# Reshaping a minibinder against S-ribosylhomocysteine lyase

The surface this binder covered on S-ribosylhomocysteine lyase, from Deinococcus radiodurans, was a stretch of beta strands and the loops beside them, with a mix of charged, polar and hydrophobic side chains.

The target sequence: MPDMANVESFDLDHTKVKAPYVRLAGVKTTPKGDQISKYDLRFLQPNQGAIDPAAIHTLEHLLAGYMRDHLEGVVDVSPMGCRTGMYMAVIGEPDEQGVMKAFEAALKDTAGHDQPIPGVSELECGNYRDHDLAAARQHARDVLDQGLKVQETILLER

The starting binder, a helical design of 72 residues: GGREMLERFRERYRERLSDEMVDDVFEFMMDFFAEDGEPYDEDDFDPDHEPAFELFVELFEDDVEERRRRAS

A model of the two together, with the target as the first chain:
């Protein structure tokens, strides 16, 4: 079982990572034969807190646009259930360093965002009132101040 | 939960995709959004992932449309 990327990463040891980071969390192949890579965009140290729902909802809307400005092939950016980060789906071969640079650039855009939150209306958003731009910007600044890195998946010992 | 959402996707996409293809896209999407160490539970479908379904459909649609054209 020397395989690395085609395991679903069920065994990540969250106690041995250091947020914030970008991590390749998986790779899948479509029926057409294209690769889609899943990335862990981690804001907060696992088990040491969570981003408030309003803030992560705003981050989702901002990063949907800003990640696409800096990275081709973005399929989706969505909050993790634990609210310590986001998962992102990107068409293409794995490129953690490229994703990390794009994420850094998108966070700079987010931290400086001074326009209405994109896609916030009853027609576009299931809960358009649940947003917090100030907190979203602060989370982006906090990540930039700490510095991003590429995180290798550290598997749980069994 | 997820069974209800899958049935709604089947209805929504009936004129574009077979039920089998809708099921395949749905399973791919659910597996893709599963969290580390947490097997995906189809009864716990996250409604916030509903808008992403069209994106995954578009990734699969070329194969479906190509097969339809060749079968004609």
């Amino acid at each position: 079982m020397p395989d690395m990327a085609n395991v679903e990463s069920f065994d990540l040891d969250h106690t041995k990572v250091k947020a914030p980071y970008v991590r390749l969390a998986g790779v899948k192949t479509t029926p057409k034969g294209d690769q889609i890579s899943k990335y862990d965009l981690r804001f907060l140290q696992p088990n040491q807190g969570a981003i408030d729902p309003a803030a992560i909802h705003t981050l989702e809307h901002l990063l949907a646009g800003y990640m696409r400005d800096h990275l081709e092939g973005v399929v989706d950016v969505s909050p993790m259930g634990c609210r310590t980060g986001m998962y992102m789906a990107v068409i293409g071969e794995p490129d953690e360093q490229g994703v990390m640079k794009a994420f850094e650039a998108a966070l700079k855009d987010t931290a400086g965002h001074d326009q209405p939150i994109p896609g916030v209306s009853e027609l576009e958003c299931g809960n358009y009132r649940d947003h917090d731009l100030a907190a979203a910007r602060q989370h982006a600044r906090d990540v930039l101040d700490q510095g991003l890195k590429v995180q290798e998946t550290i598997l749980l010992e069994r | 939960g997820g069974r209800e959402m899958l049935e709604r996707f089947r209805e929504r996409y009936r004129e574009r995709l077979s039920d089998e293809m809708v099921d395949d896209v749905f399973e791919f999407m659910m597996d893709f959004f599963a969290e580390d160490g947490e097997p995906y539970d189809e009864d716990d479908f996250d409604p916030d992932h509903e808008p992403a379904f069209e994106l995954f459909v578009e990734l699969f649609e070329d194969d479906v449309e190509e097969r339809r054209r060749r079968a004609s």

Every structure and binding outcome here came from computation, and nothing was measured. Each mutant was built from the best design so far, the incumbent, and ranked against it.

## 1. F32L and E50L

These replacements fell in binder helices 2 and 3. The starting design had no reliable placement on the target, so the old contacts were unknown. The pair left it a slightly stronger binder in the prediction, and the mutant became the incumbent.

Leu32 nestled against target Lys28, Ile36 and Ala89, its backbone hydrogen-bonded to target Lys38. Leu50 found no lasting partner, making Leu32 the likelier contributor, though neither was tested alone.

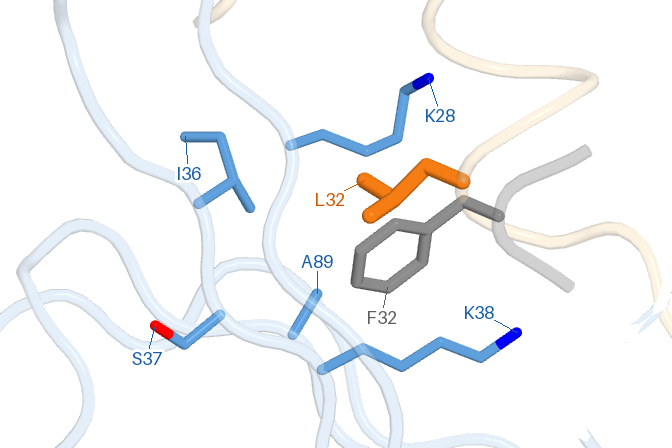
F32L, with the old side chain in gray, the new one in orange, and target residues including Lys28, Ile36 and Ala89 in blue. Dashes in these pictures mark polar contacts in a single prediction; the text goes by what most predictions agree on, which may be fewer bonds.

## 2. L32F and L55S

Binder Leu32 gave up its place by target Ile36 to phenylalanine, while Leu55 in helix 3, which rested on target Val75, became serine. The predictions suggested roughly unchanged binding, and the incumbent stayed.

The mutant could not be placed with confidence, so no contacts explained the tie.

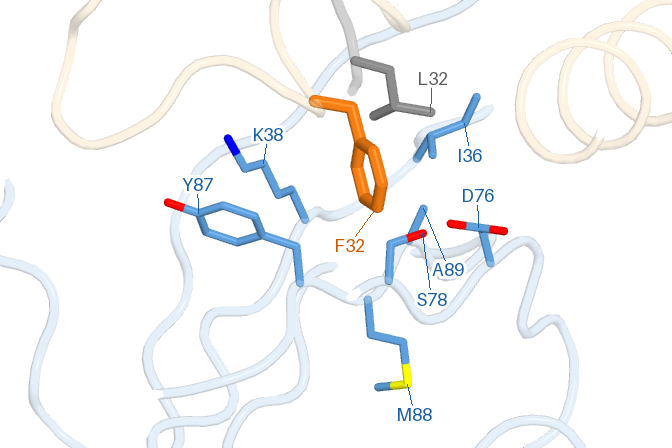
L32F near target Ile36, Tyr87 and Ala89.

## 3. L32E and F56I

Binder Leu32 and Phe56 both touched target Ile36, and Phe56, in helix 3, also reached target Val75. Replacing them weakened predicted binding, and the mutant was dropped.

Its position on the target was uncertain. A carboxylate among the nonpolar neighbours of position 32 was a plausible cost, but F56I may have contributed.

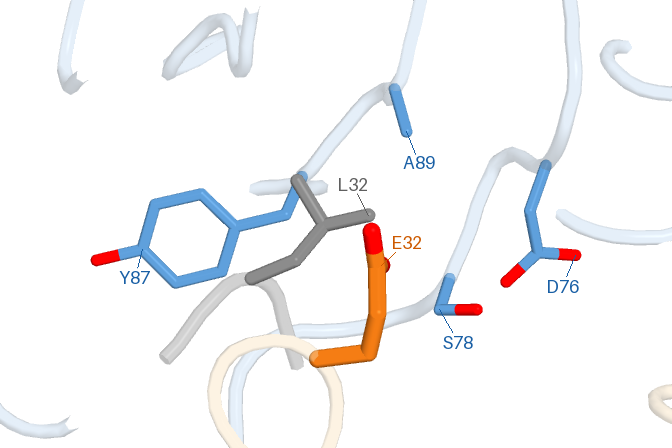
L32E, with the old binder overlaid on the new pose, near target Asp76, Tyr87 and Ala89.

## 4. L55D

Aspartate replaced binder Leu55, which lay against target Val75. With this single replacement, the binder was expected to bind worse, so leucine stayed.

No dependable pose emerged. Valine offers a charged group nothing in exchange for lost water, which probably made aspartate a poor neighbour.

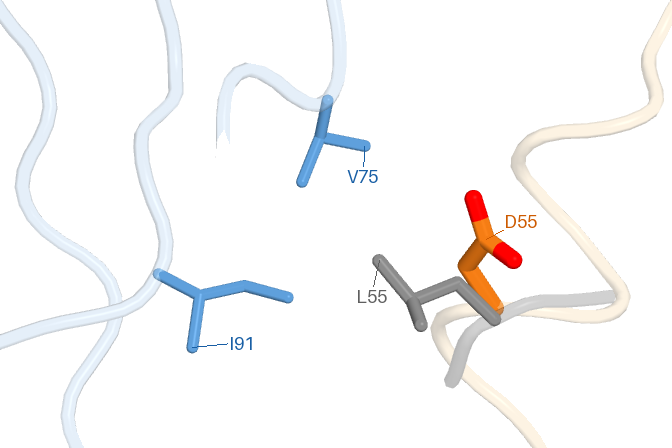
L55D beside target Val75 and Ile91.

## 5. F28H and H49L

Binder Phe28, in helix 2, covered target Lys28, Thr30 and Ile36, while His49, in helix 3, grazed target Asp76 and Ser78. Under these replacements, computed affinity moved downward, and neither was kept.

The model gave no trustworthy placement. Trading a well-packed phenyl ring for smaller, more polar histidine seemed the likelier cause, although the two effects were not separated.

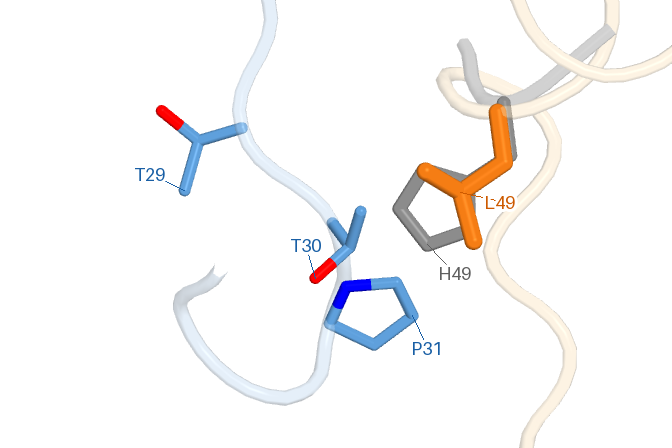
H49L, with the old binder overlaid on the new pose, near target Thr29, Thr30 and Pro31.

## 6. D36E and L55I

Binder Asp36, in the loop after helix 2, had no consistent target contact, and Leu55 sat on target Val75. Introducing both replacements brought an improvement in predicted binding and a new incumbent.

Glu36 formed a salt bridge with target Arg23, while Ile55 kept the Val75 contact. Glutamate's extra methylene probably brought the charge within reach, though isoleucine's shape may also have helped.

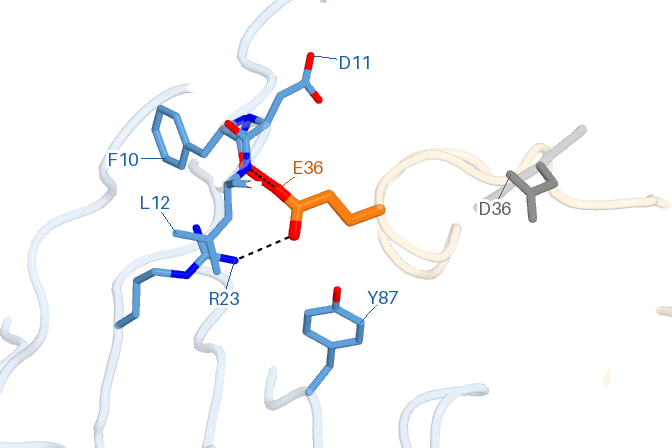
D36E, with the old binder overlaid on the new pose, near target Asp11, Arg23 and Tyr87.

## 7. E27R, P47E and F56V

Binder Glu27 (helix 2) and Pro47 (helix 3) had no regular target partners, whereas Phe56 leaned on target Ile36 and Val75. The three replacements left a stronger binder in the model, and all were carried forward.

Arg27 and Glu47 stayed unengaged, and Val56 only brushed Phe56's former partners. Elsewhere, binder Leu32, Glu36 and Ala52 picked up packing on target Ala89, Tyr87 and Val75, respectively, and binder Asp48 no longer sat near the like-charged target Glu60. A smaller residue at 56 may have let the helices settle, but no replacement could be credited individually.

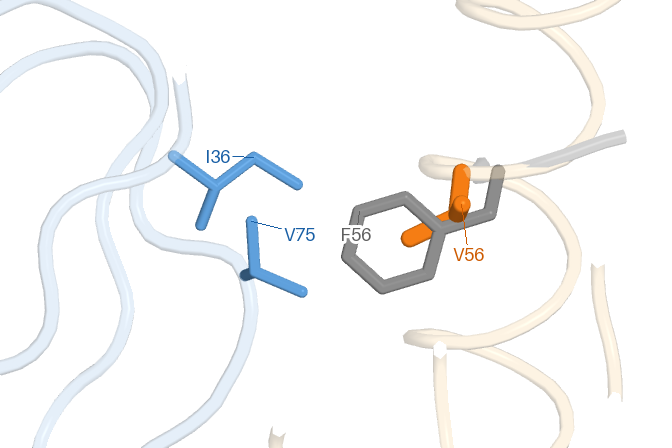
F56V beside target Ile36 and Val75.

## 8. G37Y and F60Y

The backbone of binder loop residue Gly37 hydrogen-bonded to target Asp11, and Phe60 in helix 3 lay on target Thr30 and Pro31. Modelling suggested far poorer binding, and the incumbent held.

Tyr60 kept the same partners. Tyr37 pressed against target Val7, Phe10 and Gly81, sharing a backbone hydrogen bond with Gly81. However, the pose shifted, and binder Asp31 lost its salt bridge to target Lys28. Accommodating a large ring in place of flexible glycine may have displaced the binder.

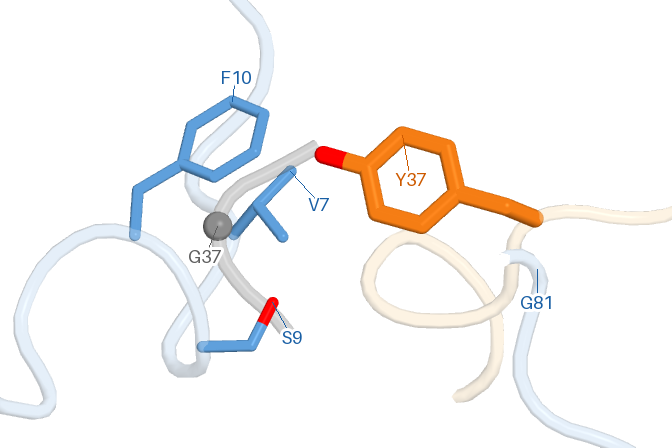
G37Y, with the old binder overlaid on the new pose, near target Val7, Phe10 and Gly81.

## 9. F9L

Binder Phe9, in helix 1, made no sustained contact with the target. Replacing it with leucine strengthened predicted binding, and this mutant took over as incumbent.

Leu9 also lacked a target partner. Packing on target Tyr87 passed from binder Glu36 to Glu35, and Glu36 left the vicinity of target Asp40. Eased repulsion might have helped indirectly, but no contact at position 9 explained the gain.

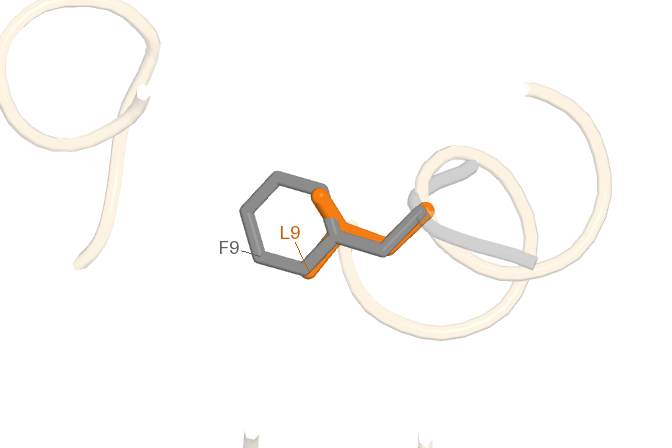
F9L, with no target residue close enough to draw.

## 10. F33K

Binder Phe33, in helix 2, rested against target Asp76. With lysine there, the model indicated that the binder would probably bind worse, so phenylalanine remained.

Lys33 made a salt bridge with target Asp76 and a hydrogen bond to target Ser78. Yet binder Asp31 lost target Lys28, and binder Glu36 traded target Arg23 for Arg42. An attractive local pairing apparently failed to repay the rearrangement around it.

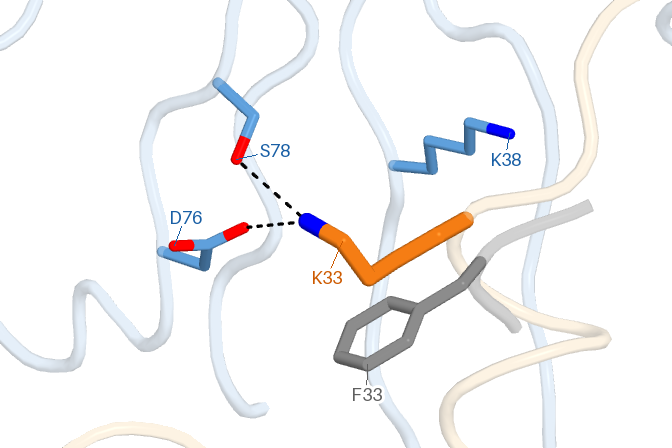
F33K beside target Lys38, Asp76 and Ser78.

## 11. D31E and E36W

Binder Asp31, in helix 2, and Glu36 held salt bridges to target Lys28 and Arg23, respectively. Under these replacements, predicted affinity fell sharply, and both were discarded.

Glu31 preserved its bridge and added contact with target Val7. Trp36 met target Ser9 and Asp11, hydrogen-bonding to the latter, but could not supply Arg23 with a countercharge. That loss was a likely factor, along with lost packing by binder Leu32 and Leu59.

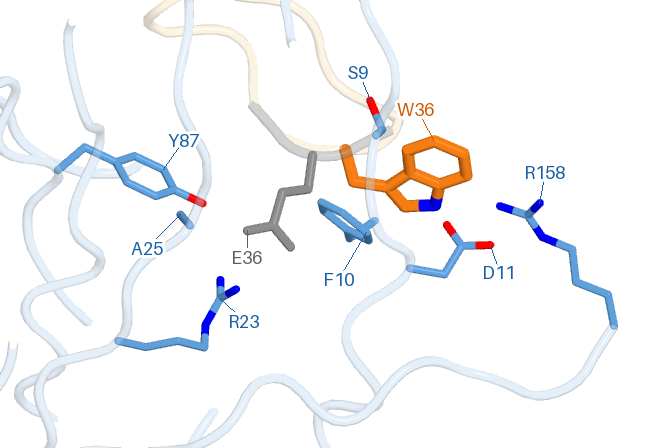
E36W among target Ser9, Asp11, Arg23 and Tyr87.

## 12. H49Q and V64E

Binder His49 skimmed target Asp76, while Val64 in helix 4 engaged target Asp34 through packing and a backbone hydrogen bond. Introducing the pair gave a probable decline in computed binding, and the incumbent stayed.

Neither new residue held a target contact. Glu64 may have been repelled by Asp34, though H49Q could have shared the cost.

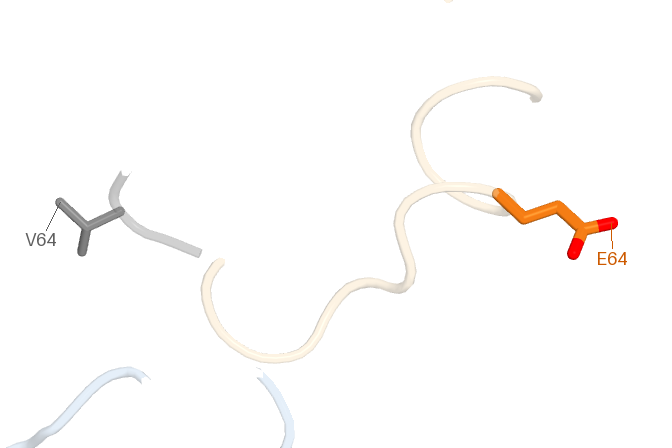
V64E, with the old binder overlaid on the new pose and no target residue near enough to draw.

## 13. I55S

Serine replaced binder Ile55, which covered target Val75. This probably left a weaker binder, according to the prediction, and was not adopted.

Ser55 made only glancing contact with target Val75 and Ile91, and the bridge from binder Glu36 to target Arg23 disappeared, although binder Asp63 gained one to target Lys32. Serine seemed too small and polar to pack well, but its tie in mutant 2, alongside L32F, suggested a cost that depended on context.

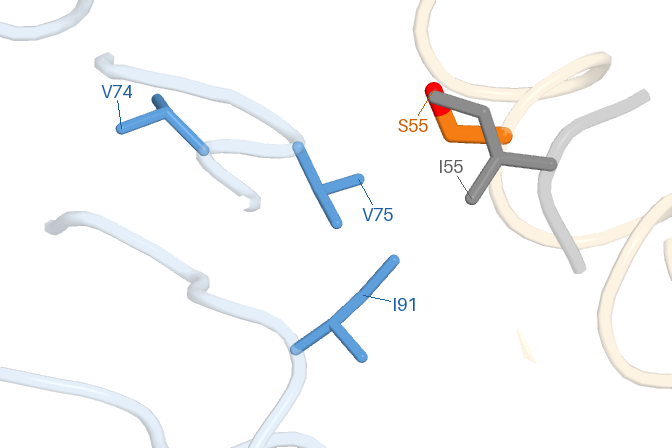
I55S beside target Val74, Val75 and Ile91.

## 14. E35G and V56I

Binder loop residue Glu35 lay against target Met80 and Tyr87 and hydrogen-bonded to the backbone of target Gly81. Binder Val56 lightly touched target Ile36 and Val75. The calculation suggested poorer binding, and the incumbent stood.

Ile56 packed against Val75, while Gly35 made only a backbone hydrogen bond to target Ser9. Binder Leu32 lost target Ile36 and Ala89, and the bridge to target Arg23 broke. Removing the glutamate plausibly unmoored the loop, though V56I was not isolated.

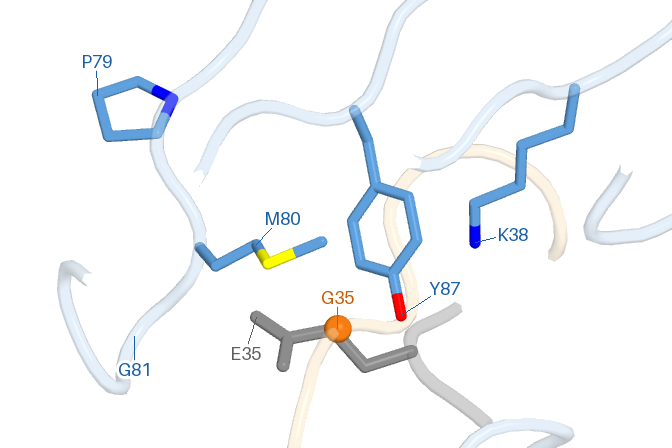
E35G near target Met80, Gly81 and Tyr87.

## What the predictions favored

Mutant 9 was the best overall, with far better predicted binding than the start and a moderately confident interface. It carried F9L, E27R, F32L, D36E, P47E, E50L, L55I and F56V.

Its sequence: GGREMLERLRERYRERLSDEMVDDVFRFMMDLFAEEGEPYDEDDFDEDHLPAFEIVVELFEDDVEERRRRAS

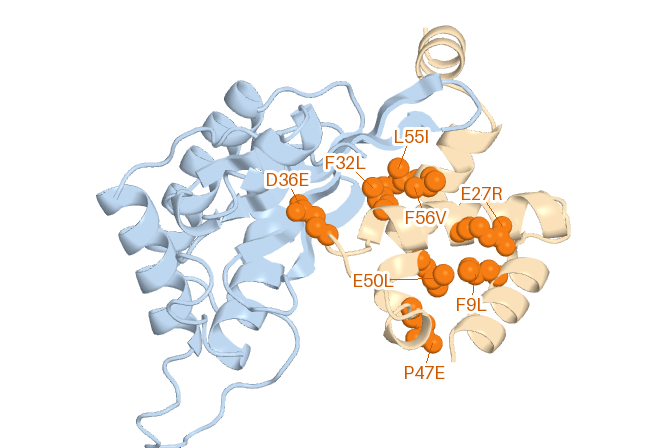
The final complex, with the target in pale blue, the binder in pale orange and side chains that differ from the start as orange spheres.

The predictions favored hydrophobic side chains over the target's strands. Binder Phe28 and Leu32 covered target Lys28 and Ile36, binder Ala52 and Ile55 met target Val75, and binder Leu59 and Phe60 gathered around target Thr30. Small valine sufficed at binder position 56.

Around this core, they favored acidic binder residues: Asp31 for target Lys28, Glu36 for target Arg23, and Glu35 by target Met80, Gly81 and Tyr87. Nonpolar binder Phe33 and Val64 were probably best retained, even beside target aspartates.

They argued against aspartate, and probably serine, at binder position 55. Combined mutants also cautioned against an acid at 32, histidine at 28, glycine at 35 and bulky aromatics at 36 or 37. Above all, the predictions disfavored new contacts gained at the expense of the salt bridges to target Lys28 and Arg23.